# Fitting a Minibinder to an Inovirus Gp2 Family Protein

How does a small protein grip a surface where positive charge, negative charge and nonpolar groups lie side by side? That is the problem posed by this site on an Inovirus Gp2 family protein from Gammaproteobacteria. Every structure and outcome here is a computed prediction, untested by experiment.

Target sequence: MVSLDGMMLSINADERRGCYLEVLAALKQQMDAMLSHYARVLFVRLDIRQHEYSGDNAAMSDFCRKMKKRLGRQYKTSRIAYLWVRELEKAKKQHYHLILMLDGHKVRHPSKVIQMAEEIAAGWDWPRPYTPKNCYYMLERGKPEIYAQAFERGSYLAKERGKGYKAATANNYGRSVIRPCINQGGIRYGEV

Starting binder: MKKKFDPKLIDALFFLIFLVREYRNTDKKKYKKVKKILKKTVKENSEYIPERAKEYYNKFISQ

The predicted pose of the binder on its target:
């Protein structure tokens, strides 16, 4: 359990590993911002892999930009939130855990989101993106149990991987900066 | 040497795939035209298209 904005939320952590509070706060902030704009928000989890080591995250930033462009073309929606965390695999290749959040009235199922991710990866000769078990949730205002489940699922992104905390947070995650809707300020979506 | 890098070609390829999907059930004339352009683009530029993209295209076009 962690406390964010005065709310107690379940996290996926064990006693031997901590979580980066900065990443958890970013996740909550972007979930809340999206729900301030839309009564329904599609929350999608994807894992993005690359064949070659990269010393920076430029290709992942380009991936997110292309995802937003293609989703905008497909669904006529431009407000898209994201959060990703970079992890270095045993073979010294980066692996990204990605969350996307979209207007749930326009995007009702993740199938085309997954298709677009596969298409971008194929065009860049990357491995096929992986969709983990329980890869999406439809968040709704007034349904805090679904919010809590999605937040707990997304908390995997905040797990510490044994690297230096400062270096990991500085170079190892990226997020959108969706601002909350002013007319919906102060609404709590995850409270039971 | 594998030559896979032409981002404008790859963007054009997947835009054509998007159009084929959009027209398949909405505009038969445009569907046929865009599908022909897509097949020609892949045939003429095969050496500049990554293997993963060709695999995706082959699966897509066979549907």
């Amino acid at each position: 359990m962690v406390s964010l904005d005065g709310m107690m939320l379940s996290i996926n952590a064990d006693e031997r590993r901590g979580c980066y509070l900065e990443v958890l706060a970013a996740l909550k902030q972007q979930m809340d911002a999206m729900l301030s704009h839309y009564a329904r928000v599609l929350f999608v989890r994807l894992d993005i892999r690359q064949h070659e080591y990269s010393g920076d995250n430029a290709a992942m930033s380009d991936f997110c930009r292309k995802m937003k462009k293609r989703l905008g073309r497909q669904y006529k929606t431009s407000r898209i939130a994201y959060l990703w965390v970079r992890e270095l695999e045993k073979a010294k290749k980066q692996h990204y855990h990605l969350i996307l959040m979209l207007d749930g009235h326009k995007v009702r199922h993740p199938s085309k989101v997954i298709q677009m991710a596969e298409e971008i990866a194929a065009g860049w000769d990357w491995p096929r993106p992986y969709t983990p078990k329980n890869c999406y949730y439809m968040l709704e205002r007034g349904k805090p149990e679904i919010y809590a489940q999605a937040f707990e699922r997304g908390s995997y992104l905040a797990k510490e991987r044994g690297k230096g905390y400062k270096a990991a947070t500085a170079n190892n995650y990226g997020r959108s900066v969706i601002r909350p809707c002013i007319n919906q300020g102060g609404i709590r979506y995850g409270e039971v | 040497m594998k030559k896979k890098f032409d981002p404008k070609l790859i963007d054009a390829l997947f835009f054509l795939i998007f159009l084929v999907r959009e027209y398949r059930n909405t505009d038969k004339k445009k569907y046929k035209k865009v599908k022909k352009i897509l097949k020609k683009t892949v045939k003429e530029n095969s050496e500049y298209i990554p293997e993963r993209a060709k695999e995706y295209y082959n699966k897509f076009i066979s549907q």

The binder has 63 residues, and every residue named with a higher number belongs to the target. Each step makes one or two swaps in the baseline, meaning the best design so far.

## Step 1: I10Y and F18E

Q: Where does the variant with I10Y and F18E stand relative to the baseline?

A: Behind it in predicted binding. On the binder's first helix, I10 rests against target G123, and F18 against R73 and Q74. The variant has no reliable placement. Tyrosine may crowd the glycine, or glutamate may fit poorly, but we cannot separate the two.

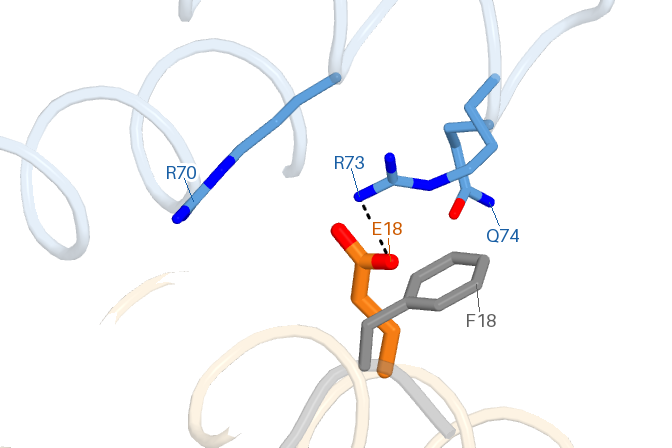
F18E beside target R70, R73 and Q74, with the old side chain gray, the new one orange and target residues blue. The close-ups each come from a single predicted structure, whose polar contacts are dashed; the discussion ignores those that don't recur across predictions.

## Step 2: R21S and E22L

Q: Do R21S and E22L leave binding intact?

A: No, they are predicted to impair it. On helix 1, R21 touches target Q115 and forms a salt bridge with E119, while E22 only grazes Q74. The new contacts are uncertain, but short, neutral serine cannot keep that bridge, which is a plausible cost.

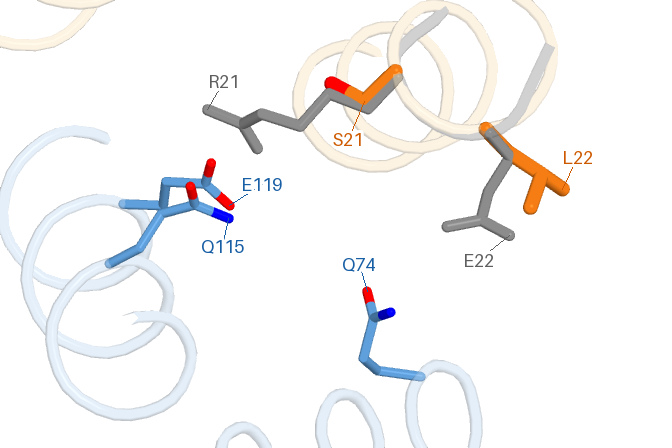
R21S and E22L overlaid on the earlier pose, with target Q74, Q115 and E119.

## Step 3: Y56Q

Q: Does Y56Q improve or worsen binding?

A: It worsens modelled binding. Y56, on helix 3, lies against target E118, E119 and A122 and hydrogen-bonds to E119. With glutamine, no convincing pose emerges, suggesting that this baseline leans on the ring's broad packing surface.

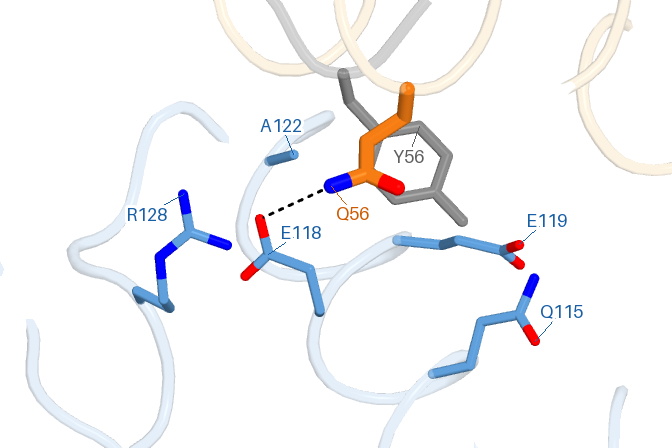
Y56Q near target E118, E119 and A122.

## Step 4: F14Y and E22N

Q: A colleague wonders whether F14Y with E22N binds more strongly or more poorly. What is your opinion?

A: More poorly, by prediction. Binder F14, on helix 1, meets target E119 and G123, while E22 brushes Q74. The variant's placement is unresolved. Burying tyrosine's hydroxyl could be costly, although the lost negative charge may also matter.

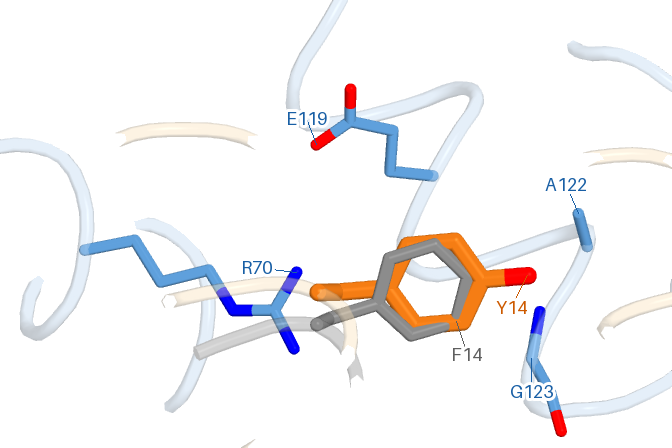
F14Y among target R70, E119, A122 and G123.

## Step 5: K4H

Q: What does K4H do to the interaction?

A: Nothing notable: the computed interaction holds, and the swap is not kept. Neither lysine nor histidine at this binder loop position touches the target steadily, which probably explains the indifference. Elsewhere, binder F18 loses contact with target Q74 at no evident cost.

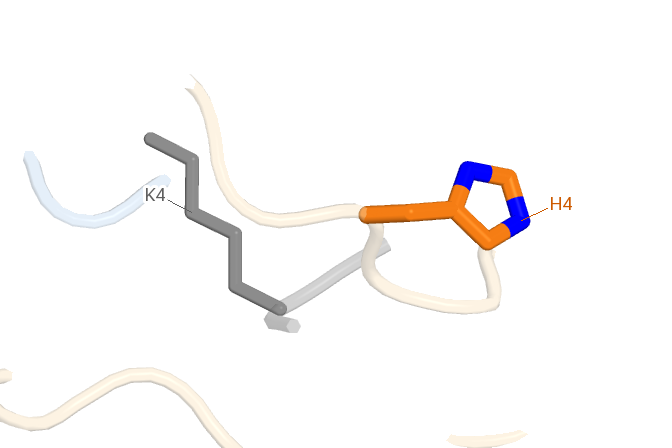
K4H with the old binder overlaid on the new pose and no target residue close enough to draw.

## Step 6: F14I and P50S

Q: Where do F14I and P50S put the binder relative to the baseline?

A: Behind it, the prediction says. These swaps remove the ring that meets target E119 and G123 and the loop proline that rests on D125. No dependable pose results. Poorer packing by branched isoleucine or a floppier loop could be responsible.

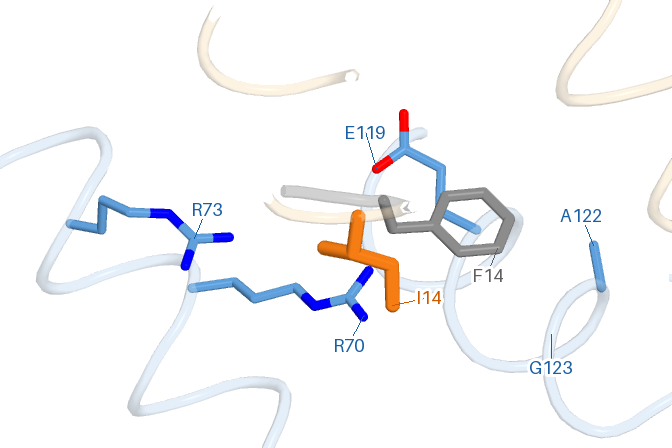
F14I overlaid on the earlier pose, near target R70, E119 and G123.

## Step 7: F18D and Y56Q

Q: Do F18D and Y56Q leave binding intact?

A: Yes, and predicted binding improves greatly, so both enter the baseline. Where F18 lies against target R73 and Q74, D18 makes salt bridges with R70 and R73. Q56 only skims the tyrosine's old partners. The pose shifts: binder F14 gains target K66 and I120 but leaves G123, and binder R21 approaches the like-charged R70.

Because Y56Q alone hurts in step 3, the gain points to aspartate, probably through pairing with the arginines. Glutamate offers the same charge in step 1, so either its extra length or the accompanying I10Y presumably interferes there.

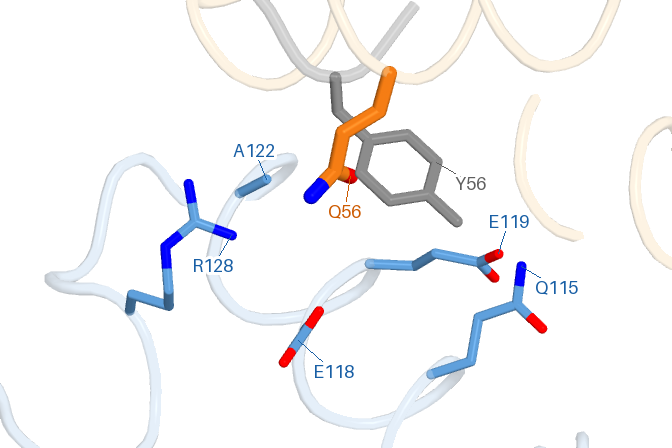
Y56Q with target Q115, E118, E119, A122 and R128.

## Step 8: R52E and A53F

Q: Do R52E and A53F improve or worsen binding?

A: They worsen expected binding severely. Both helix 3 residues touch target A122, and R52 also lies along R128 and hydrogen-bonds to the W126 backbone. The variant cannot be placed reliably. Glutamate cannot donate that hydrogen bond, and phenylalanine may overfill alanine's space.

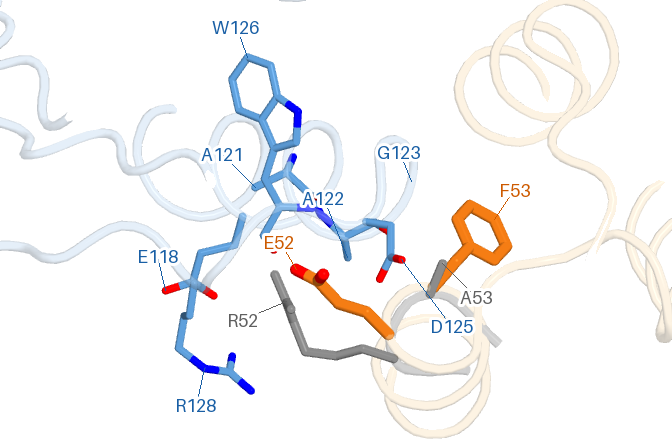
R52E and A53F overlaid on the earlier pose, near target A122, W126 and R128.

## Step 9: F60L

Q: Your colleague asks whether F60L makes binding stronger or weaker. What would you say?

A: Stronger, as computed, and L60 is carried forward. Neither side chain at this helix 3 position has a lasting target contact. Elsewhere, binder F14 regains target G123, while E22 loses a salt bridge to target K76. These contacts do not clearly explain the gain.

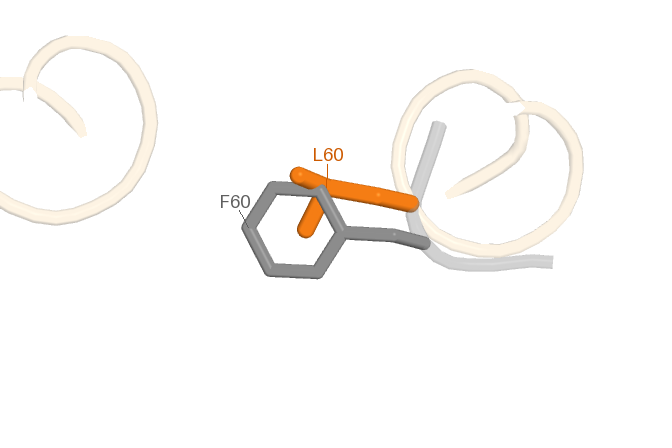
F60L, with no target residue near enough to be shown.

## Step 10: F15D and I17T

Q: What do F15D and I17T do to the interaction?

A: They tighten the modelled interaction, and both join the baseline. On helix 1, F15 leans on target R73, whereas D15 only brushes K69 and R73. Position 17 grazes R70 and E119 before and after, and binder F14 loses its contact with E119. Polar side chains may suit this charged neighbourhood, but neither swap can be credited alone.

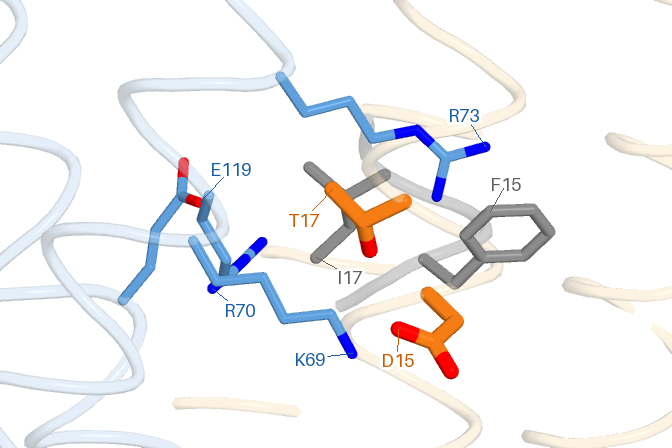
F15D and I17T near target K69, R70, R73 and E119.

## Step 11: K2R and D18W

Q: Where does the variant with K2R and D18W stand against the baseline?

A: Far behind in predicted binding. Binder loop position 2 makes no steady contact either way. W18 lies against target R73 and Q74, giving up aspartate's salt bridge to R70. That loss is the likelier cause, though the swaps come together.

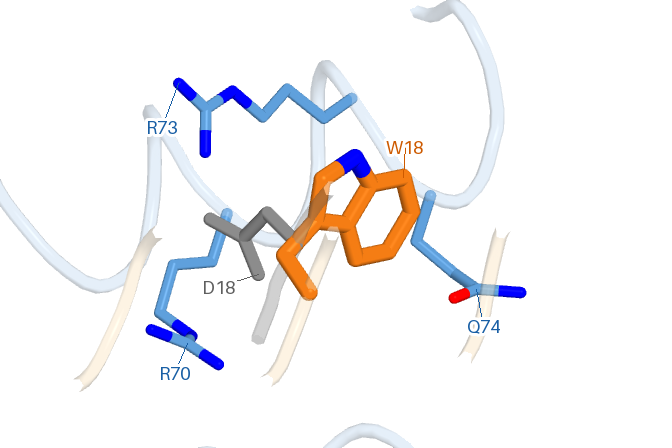
D18W beside target R70, R73 and Q74.

## Step 12: R52I and A53W

Q: Do R52I and A53W leave binding intact?

A: No, computed binding suffers badly. In this baseline, binder R52 forms a salt bridge with target E118 and bonds to the W126 backbone, while A53 sits against A122. No trustworthy pose remains. Isoleucine can make neither polar link, and tryptophan probably crowds the target helix.

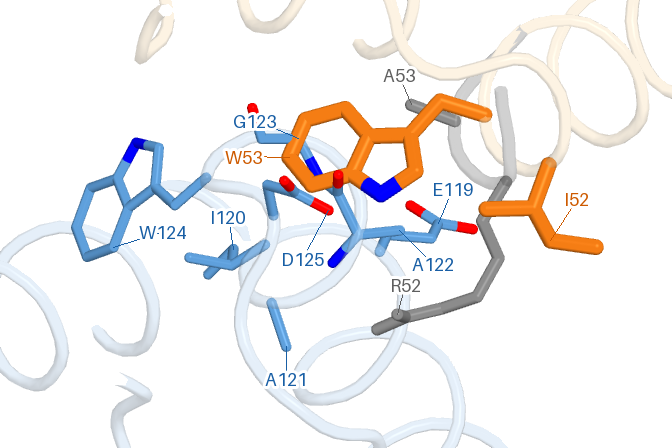
R52I and A53W overlaid on the earlier pose, near target A122, G123 and D125.

## Step 13: D18Y and P50T

Q: Can you tell whether D18Y and P50T improve or worsen binding?

A: They are predicted to worsen it sharply. Tyrosine removes the charge that pairs with target R70, and threonine replaces the rigid proline against D125. Either could contribute, and the variant's placement is too uncertain to say more.

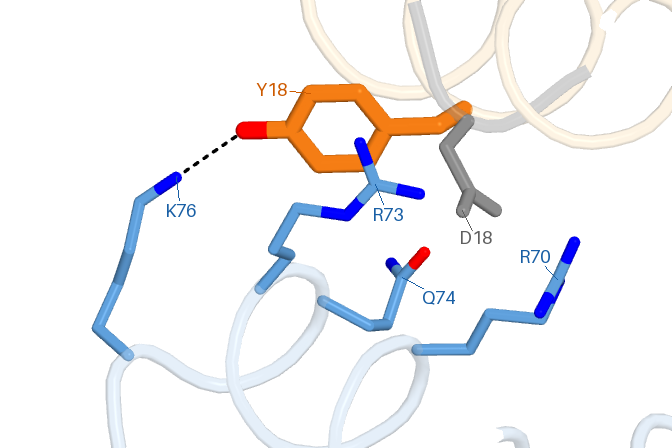
D18Y near target R70, R73, Q74 and K76.

## Step 14: F5Y and F14N

Q: Your colleague wants an opinion on F5Y with F14N: stronger binding or poorer?

A: Poorer, according to the prediction. Binder loop residue F5 touches target W124, whereas Y5 meets D125. F14 nestles among target K66, R70, I120, G123 and W124, but N14 keeps only R70. Both swaps add polarity, probably sacrificing nonpolar packing that new contacts, such as binder I10 against W124, cannot replace.

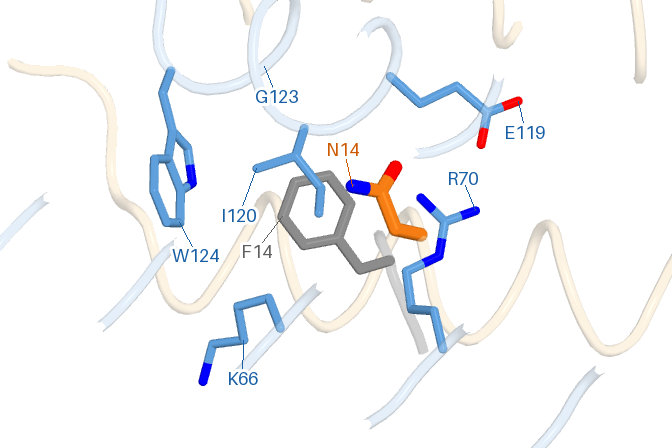
F14N among target K66, R70, I120, G123 and W124.

## Step 15: D18E and R52F

Q: What do D18E and R52F do to the interaction?

A: They loosen the modelled interaction greatly, and no clear pose survives. Glutamate keeps the charge facing target R70 but reaches farther, while phenylalanine cannot reproduce arginine's bonds to E118 and W126. The latter looks more disruptive, but this pair cannot tell us whether E18 is tolerated.

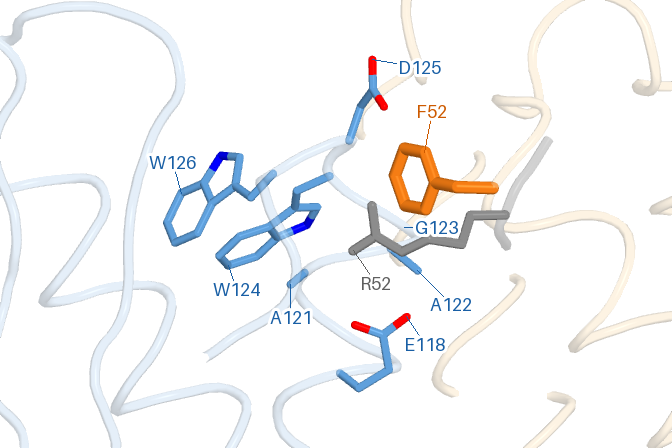
R52F overlaid on the earlier pose, near target E118, A122 and W126.

## Step 16: D18L

Q: Where does D18L stand relative to the baseline?

A: Behind it in expected binding. Leucine still touches target R70 and R73 but makes no salt bridge. Binder T17 gains a hydrogen bond to R70, and F14 trades its packing there for a backbone hydrogen bond. Since leucine roughly resembles aspartate in shape, this lone swap suggests that the charge matters.

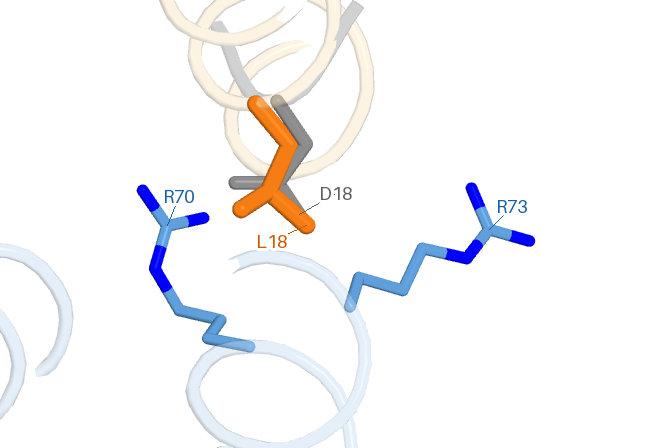
D18L beside target R70 and R73.

## The resulting design

The best design is the step 10 baseline, carrying F15D, I17T, F18D, Y56Q and F60L. It is predicted to bind far better than the start, with a confidently modelled interface.

Final binder: MKKKFDPKLIDALFDLTDLVREYRNTDKKKYKKVKKILKKTVKENSEYIPERAKEQYNKLISQ

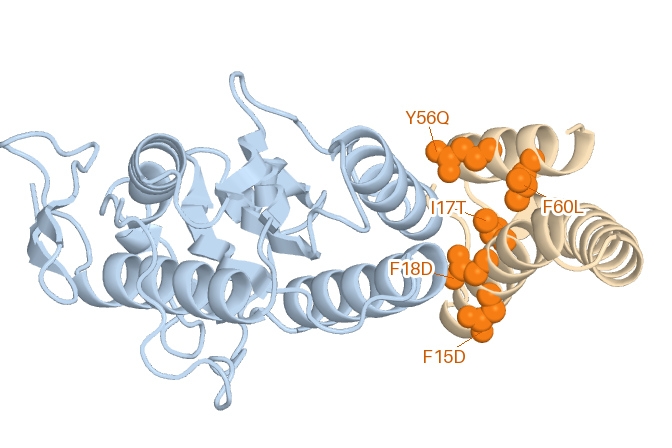
The final complex, with the target pale blue, the binder pale orange and side chains that differ from the start as orange spheres.

## What this target wants

On binder helix 1, the predictions favor a short acid at position 18, facing target R70 and R73, and phenylalanine at 14, reaching I120, G123 and W124. Binder F5 and I10 extend that packing. Around them, binder D11, R21 and E22 pair with target K66, E119 and R73, respectively.

Across the interface, the predictions favor binder P50 against target D125, arginine at 52 for E118 and the W126 backbone, and a small alanine at 53 against A122, though this evidence comes from paired swaps. Binder Q56 ends up hydrogen-bonded to E118 but is unhelpful when introduced alone. L60 and the pair D15 and T17 are favored despite little direct contact.

The variants to avoid, by these predictions, put nonpolar or aromatic side chains at 18, replace the ring at 14, strip arginine from 21 or 52, or add bulk at 53.